Side-chain replacements in a minibinder against a Mitsuokella multacida protein

The target was a zinc ribbon domain-containing protein from Mitsuokella multacida. Its binding site spanned strands and loops bearing acidic, polar and hydrophobic side chains.

Target sequence: MENNFCPNCGTPISNKNSNFCPNCGTPLRPTQNAMSNLASSIEKIPRHDNNHTSNINTHDITNMLLNRFWKKYSFNGCDIYLWNKDRKSNEKIRSAINHYANIDSCSGEVPIACFDDTVSGNASDGALISSHGVYVHNMDEEIHFLPYRDITGVRYKPGIFTKEIFLTRSICIKFSAVLEVNVRAFAEMIVECKRNFGDGFTI

Starting binder, a helical protein of 77 residues: MKITLKELLKLIRFVTHQIRKFNSSKDKEEKRKAYKTLSKVDFRKYKVSEEEGRKILKETAEAHEEVLEDMKEELSQ

Modelled complex:
Amino acid sequence: MENNFCPNCGTPISNKNSNFCPNCGTPLRPTQNAMSNLASSIEKIPRHDNNHTSNINTHDITNMLLNRFWKKYSFNGCDIYLWNKDRKSNEKIRSAINHYANIDSCSGEVPIACFDDTVSGNASDGALISSHGVYVHNMDEEIHFLPYRDITGVRYKPGIFTKEIFLTRSICIKFSAVLEVNVRAFAEMIVECKRNFGDGFTI
Amino acid sequence: MKITLKELLKLIRFVTHQIRKFNSSKDKEEKRKAYKTLSKVDFRKYKVSEEEGRKILKETAEAHEEVLEDMKEELSQ
């Protein structure tokens, strides 16, 4: 019997090609070259294939996006963290998952990025971008999950103390003490994720 | 007092959270505590070497004064 359990959360790993745990997002093997995996994935994604490749496609798309984001954004000196960039980033993202961003491992959902809006640094408030949508937990507000089909637009509202990214008419991510360039970068990642996950297949 | 942009942003987050505590509280004594904490912050005493930080500091100091006046007015009702 193969060792097919996540070492971090114990979730059974049903997809033998998974680079990430579907429940907690923990990498299941050493860092890989996402460009190589992307090329292979492109060749293997015919729309009329009747096999069950959707979890593999999610992981391949996620790896491609993460590699792009790692290269494009440093986020040095701000509280935006990218999945699998380093140990601290993974700890922050896992904390956000434990507090509000209840990743659905059964659907193959994987984390991509989070913003920690807390003074304490425990990531209990902020937002988390996943392969399936965006979790939002602004301080003293309800938790929201918006699958990409429900994100109707991405609109920036400036402010001195709070900068906002509206994902619908009423639901926004509230950023404290983040420079405009980094707030816009976070919004850009949401747009890229919506573009790649939201309508990749007819749902 | 000289601070970095990173230190300024941490102070701004603290201030922003006090403003949120004030606005979300239904208890006048909790609002008063947040106002008192916020009123002890003085952005005008700081200097920031980074050009972007100097602009942020000036705008924050002005907005902070306006927020304090609004809170004081609300608490007087």

The binder's first helix ran past target D79, D117, V119, M139 and S176, while its third lay against target I160. Both helices touched target F161 and L179. All structures and binding changes described here were computed, and none was checked by experiment. Each design was made from, and compared with, the best one so far, called the template.

1. R13->I with T16->A gave a large predicted loss, and the starting binder remained the template. Binder R13 had formed a salt bridge with target D79 and hydrogen-bonded to target S176, while binder T16 had hydrogen-bonded to the backbone of target F161. The new design could not be placed reliably on the target. Neither new side chain can make such polar bonds, which was a plausible cause.

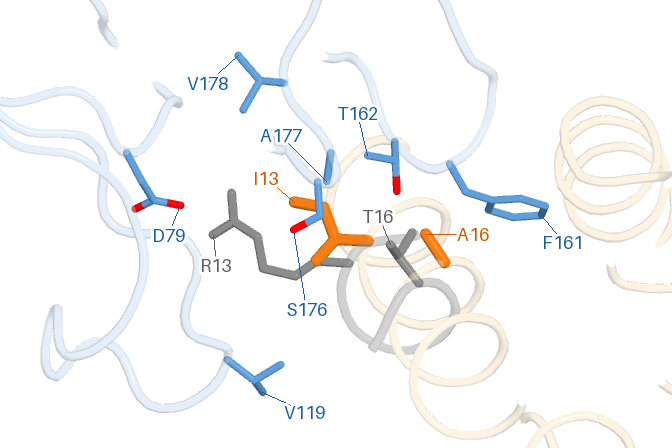
R13->I and T16->A laid onto the template's pose, with old side chains gray, new ones orange, and target residues, including D79, F161 and S176, blue. Only one of the repeated predictions is pictured each time, with dashes for its possible hydrogen bonds; the text counts only contacts that most of the models share.

2. I19->F with E52->M was computed to be strongly unfavorable. Binder I19 had rested against target F161, and binder E52 against target L179. No dependable model of the new complex emerged. The bulkier phenylalanine may have crowded target F161, but there were no new contacts to support that inference.

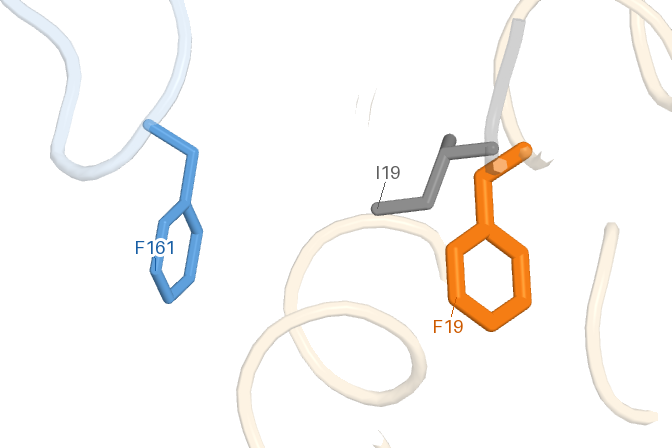
I19->F beside target F161.

3. With T16->M, H17->A and A63->M, predicted affinity fell steeply. Binder T16 and A63 had both sat against target F161, and binder H17 had hydrogen-bonded to the backbone of target D117 while touching T118, V119 and M139. The new binding arrangement was uncertain. Long methionines may have fitted poorly where short side chains had been, and alanine could not supply the histidine's bond.

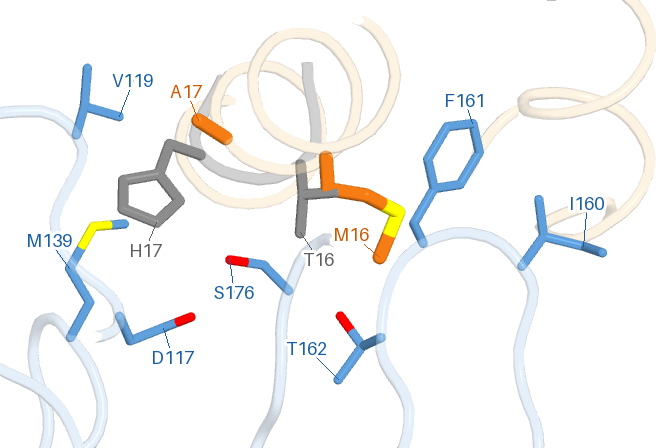
H17->A and T16->M laid onto the template's pose, near target D117, M139 and F161.

4. R13->K with H64->Y was predicted to bind better, and this design became the template. Binder K13 kept the salt bridge with target D79 but exchanged arginine's hydrogen bonding to target S176 for bonds to the backbone of D116 and T118. Binder R20 picked up target S176 instead. On the third helix, Y64 packed against target F161, which histidine had only grazed. Either lysine's fit beside the acidic residues or the added aromatic packing could have produced the gain.

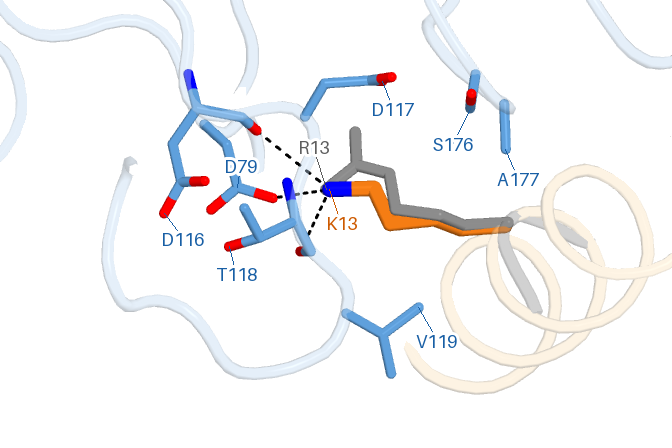
R13->K near target D79, D116, T118 and S176, with the old binder laid onto the new pose.

5. R44->S with S49->D left predicted binding about the same, and the template was kept. Both positions lay in a binder loop and made no lasting contact with the target before or after, which probably explained why the shift in charge mattered so little.

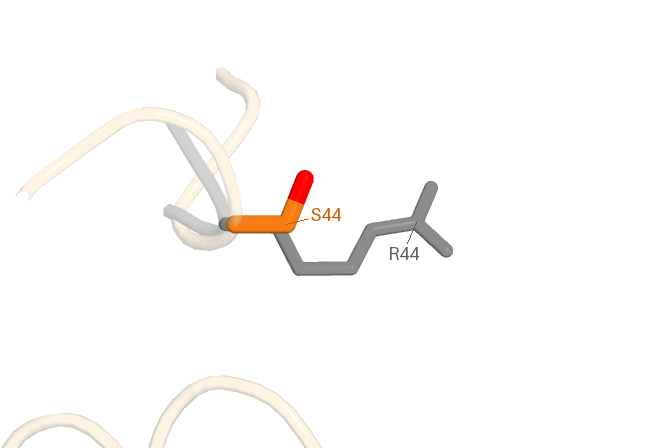
R44->S, with no target residue near enough to be drawn.

6. I12->T, I19->M and A34->I brought a predicted gain, and all were carried into the template. Binder T12 retained isoleucine's contact with target A177 and also reached F161. Binder M19 stayed against target F161, while I34, on the second helix, remained clear of the target. Elsewhere, binder K21 met target M139, but binder T16 lost its hydrogen bond and binder E52 left target L179. A better fit around target F161 was one possible explanation, though no single replacement could be credited.

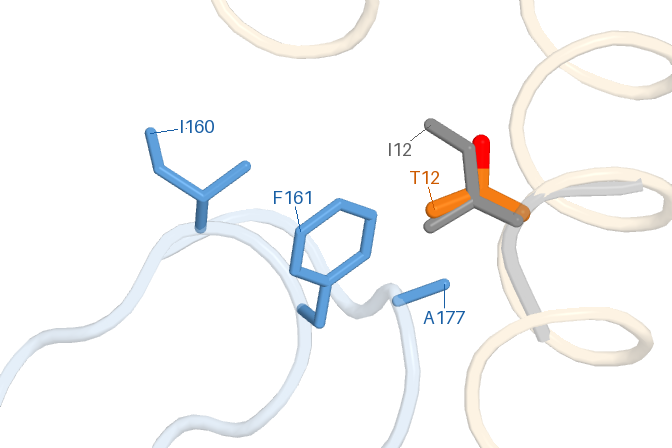
I12->T beside target I160, F161 and A177.

7. K13->V with Y64->F was predicted to diminish binding. Binder V13 touched only target S176, giving up lysine's salt bridge to D79 and its bonds to the target backbone. Binder F64 still lay against target F161. The likelier cause was therefore the short, uncharged valine.

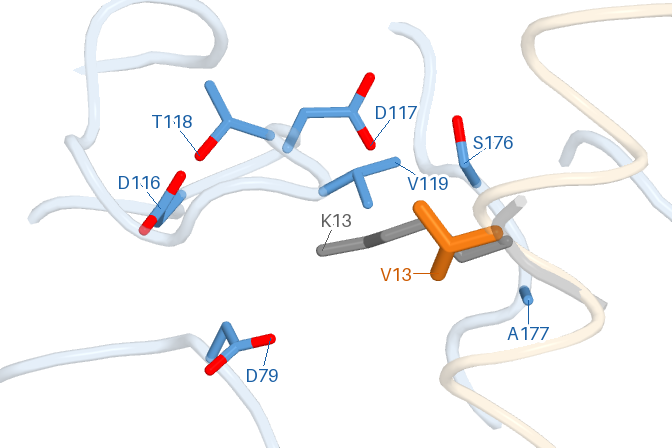
K13->V among target D79, D116, T118 and S176.

8. L9->M, K13->Y and F14->L produced a large predicted loss. Binder M9 added target A177 to its contact with L179, and binder L14 settled against target V119. Binder Y13 hydrogen-bonded to the target backbone from D117 to V119. However, the salt bridge to target D79 disappeared, as did the bonds from binder H17 to target D117 and from binder R20 to target T162. The new contacts apparently could not make up for the lost charge pairing and altered polar network.

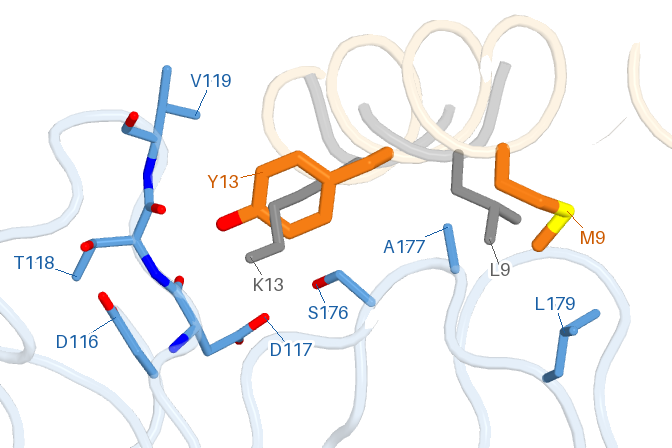
K13->Y and L9->M near target D117, V119, A177 and L179.

9. The design carrying T12->Y, K21->L and Y64->I was predicted to bind far worse. Binder Y12 gained hydrogen bonds to target K163 and the backbone of I160, and binder L21 stayed on target M139. Binder I64, though, scarcely reached target F161, and binder K13 and H17 each lost some packing. Removing the ring at position 64 may have been costly, or the large tyrosine at 12 may have displaced the first helix.

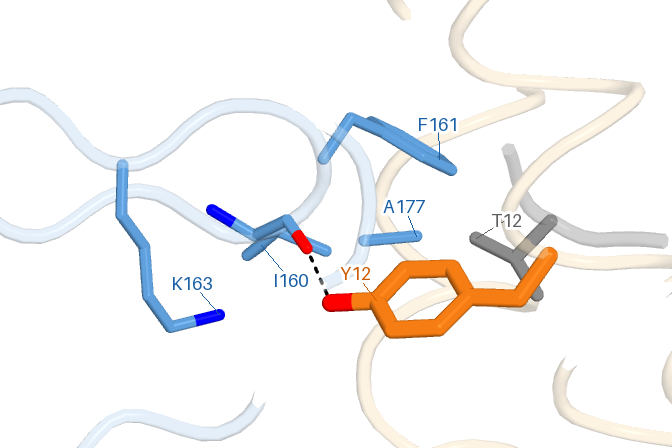
T12->Y beside target I160, F161, K163 and A177.

10. V15->I with R20->N made little difference to predicted affinity, and neither was adopted. Binder position 15 only brushed target F161 with either side chain. Binder R20 had formed a salt bridge with target D117, hydrogen-bonded to T162 and S176, and touched M139 and K174, whereas asparagine held none of these. The contacts did not explain why so much could be given up so cheaply.

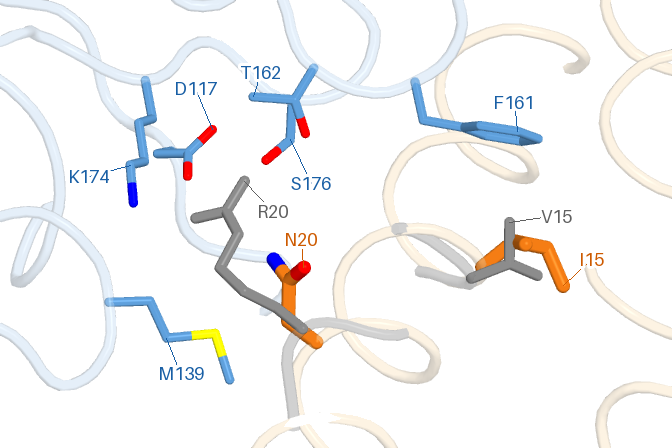
R20->N and V15->I with target D117, F161, T162 and S176.

11. H17->I with M19->S was computed to be roughly neutral, so the template stood. Binder I17 lost histidine's bond to the backbone of target D117, but still covered target V119 and M139 and reached S176. Binder S19 no longer met target F161, while binder T60 and V67 now did. Nonpolar packing at position 17 and from the third helix may have offset the losses.

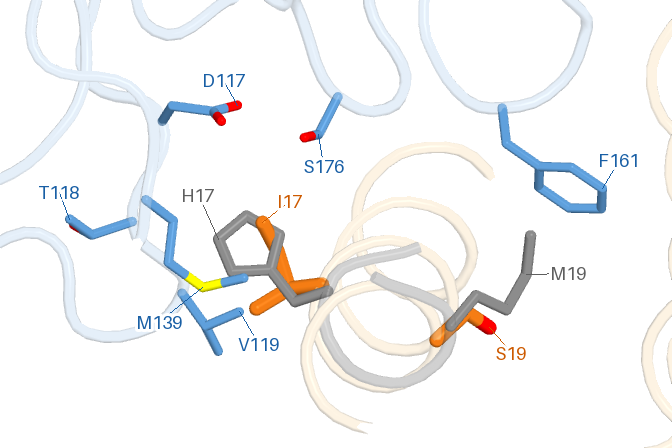
H17->I and M19->S near target V119, M139, F161 and S176.

12. After L5->M, L9->A and K13->Q, predicted affinity fell sharply. Binder M5 lost leucine's marginal contact with target L179, and binder A9 also let go of L179, merely skimming target A177. Binder Q13 touched target V119 and S176 without lysine's salt bridge or backbone bonds. Both the missing charge and the reduced hydrophobic contact could have contributed.

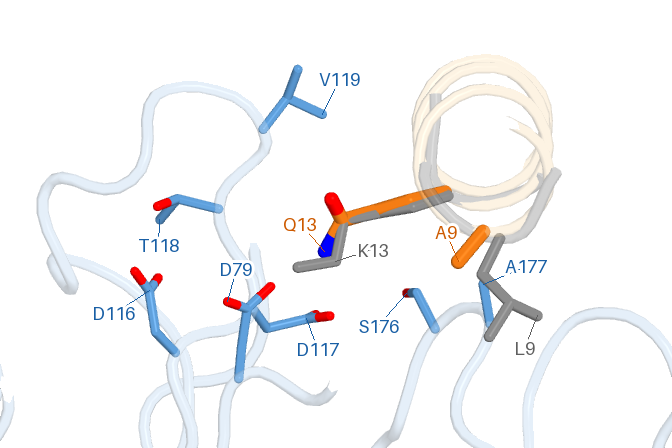
K13->Q and L9->A with target D79, V119, S176 and A177.

13. K13->E, H17->R and E59->P were together computed to be unfavorable. Binder E13 put a negative charge beside target D79 and D117, where lysine had offered a positive one. Binder R17 formed salt bridges with target D117 and D125, and binder K10 took over the pairing with target D79. Binder P59 hardly touched target I160, as before. Charge repulsion may have outweighed the new bridges, and proline may also have strained the third helix.

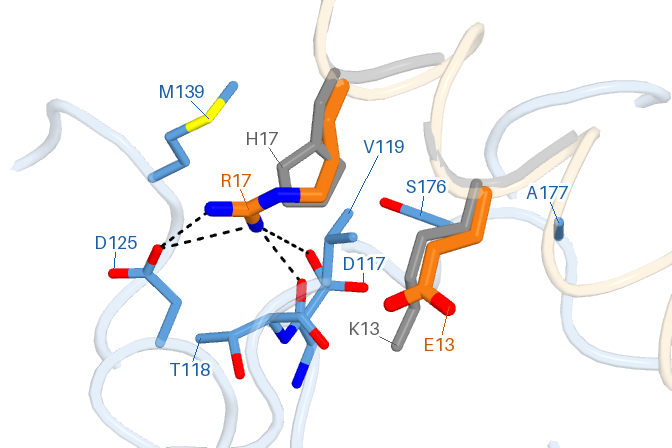
K13->E and H17->R near target D117, V119, D125 and M139.

14. A63->S with Y64->F yielded no clear predicted change and was not carried forward. Binder S63 kept alanine's contacts with target I160 and F161, and binder F64 kept tyrosine's with F161. This suggested that the tyrosine hydroxyl was dispensable, adding to the suspicion that valine had caused the predicted loss in design 7.

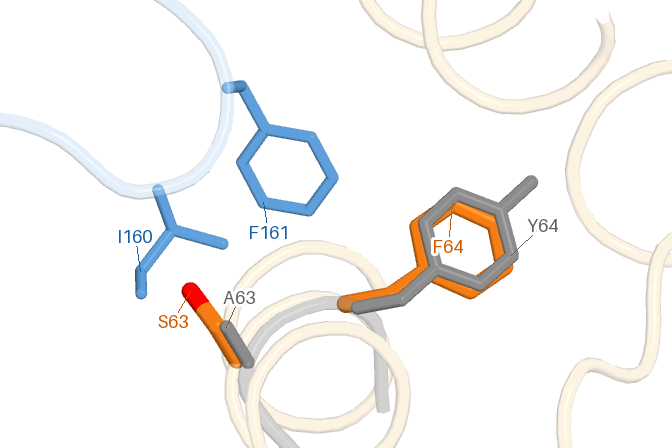
A63->S and Y64->F beside target I160 and F161.

15. K13->L, T16->V and E59->F were predicted to diminish binding greatly. Binder K13 had paired with target D79, binder T16 had rested on target F161 and S176, and binder E59 had lain at the fringe of target I160. The new complex could not be modelled with confidence. Every replacement exchanged a polar side chain for a hydrophobic one, and the loss of lysine was again a reasonable suspect.

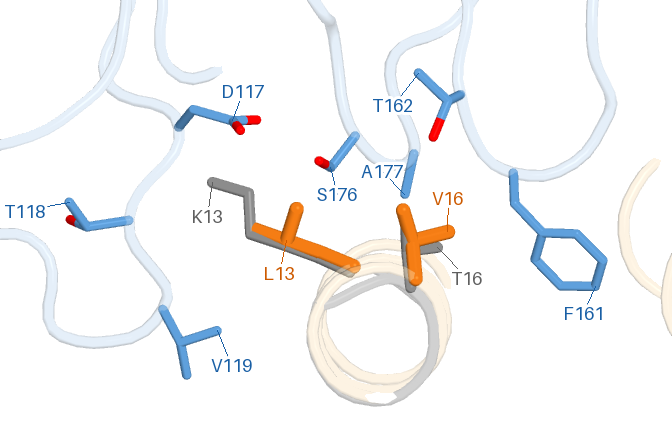
K13->L and T16->V laid onto the template's pose, near target D117, F161 and S176.

16. L5->D with E59->W led to a large predicted loss. Binder W59 packed against target I160 more fully than glutamate had, but binder D5 lost leucine's light touch on target L179. Binder L9 also came away from L179, binder K13 lost packing on target T118, and binder R20 lost its bond to target T162. These scattered losses suggested a shift of the first helix, which either replacement might have caused.

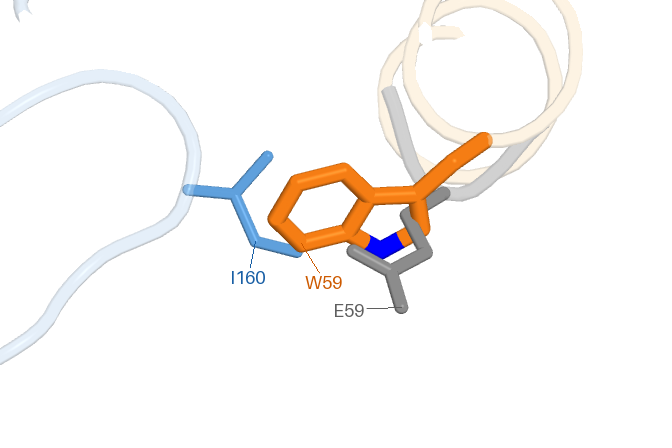
E59->W beside target I160.

The best design overall was design 6, which carried I12->T, R13->K, I19->M, A34->I and H64->Y. It was predicted to bind better than the starting binder, and its interface was modelled with confidence.

Final sequence: MKITLKELLKLTKFVTHQMRKFNSSKDKEEKRKIYKTLSKVDFRKYKVSEEEGRKILKETAEAYEEVLEDMKEELSQ

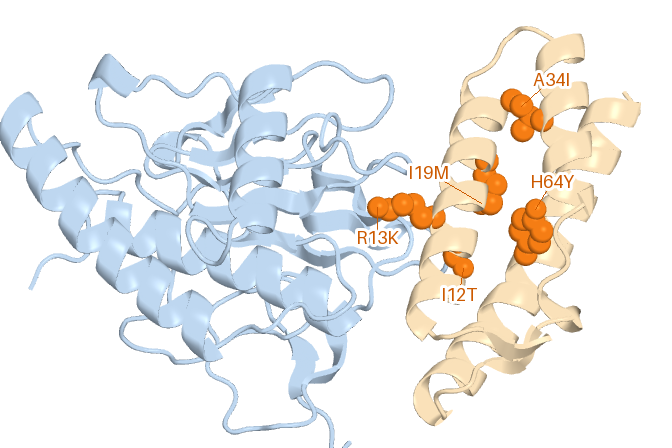
The whole final complex, with the target pale blue, the binder pale orange, and side chains that differ from the start as orange spheres.

The predictions favored a positive side chain at binder position 13, where lysine paired with target D79 and bonded to the backbone of D116 and T118. Every design with a neutral or acidic residue there was predicted to bind worse, although each also carried other replacements. They also favored surrounding target F161 with modest side chains at binder positions 12, 16 and 63 and an aromatic ring, tyrosine or phenylalanine, at 64. The best design retained binder L9 against target L179 as well.

Other binder positions looked more forgiving. Histidine or isoleucine served at 17, against target V119 and M139, as did methionine or serine at 19 and arginine or asparagine at 20. The predictions disfavored designs that replaced binder T16, introduced aromatic rings at 12 or 19, or altered L5, L9 or E59, though none of these changes was tested alone. Added contacts were no guarantee of a predicted gain, especially when the positive charge at binder position 13 had been given up.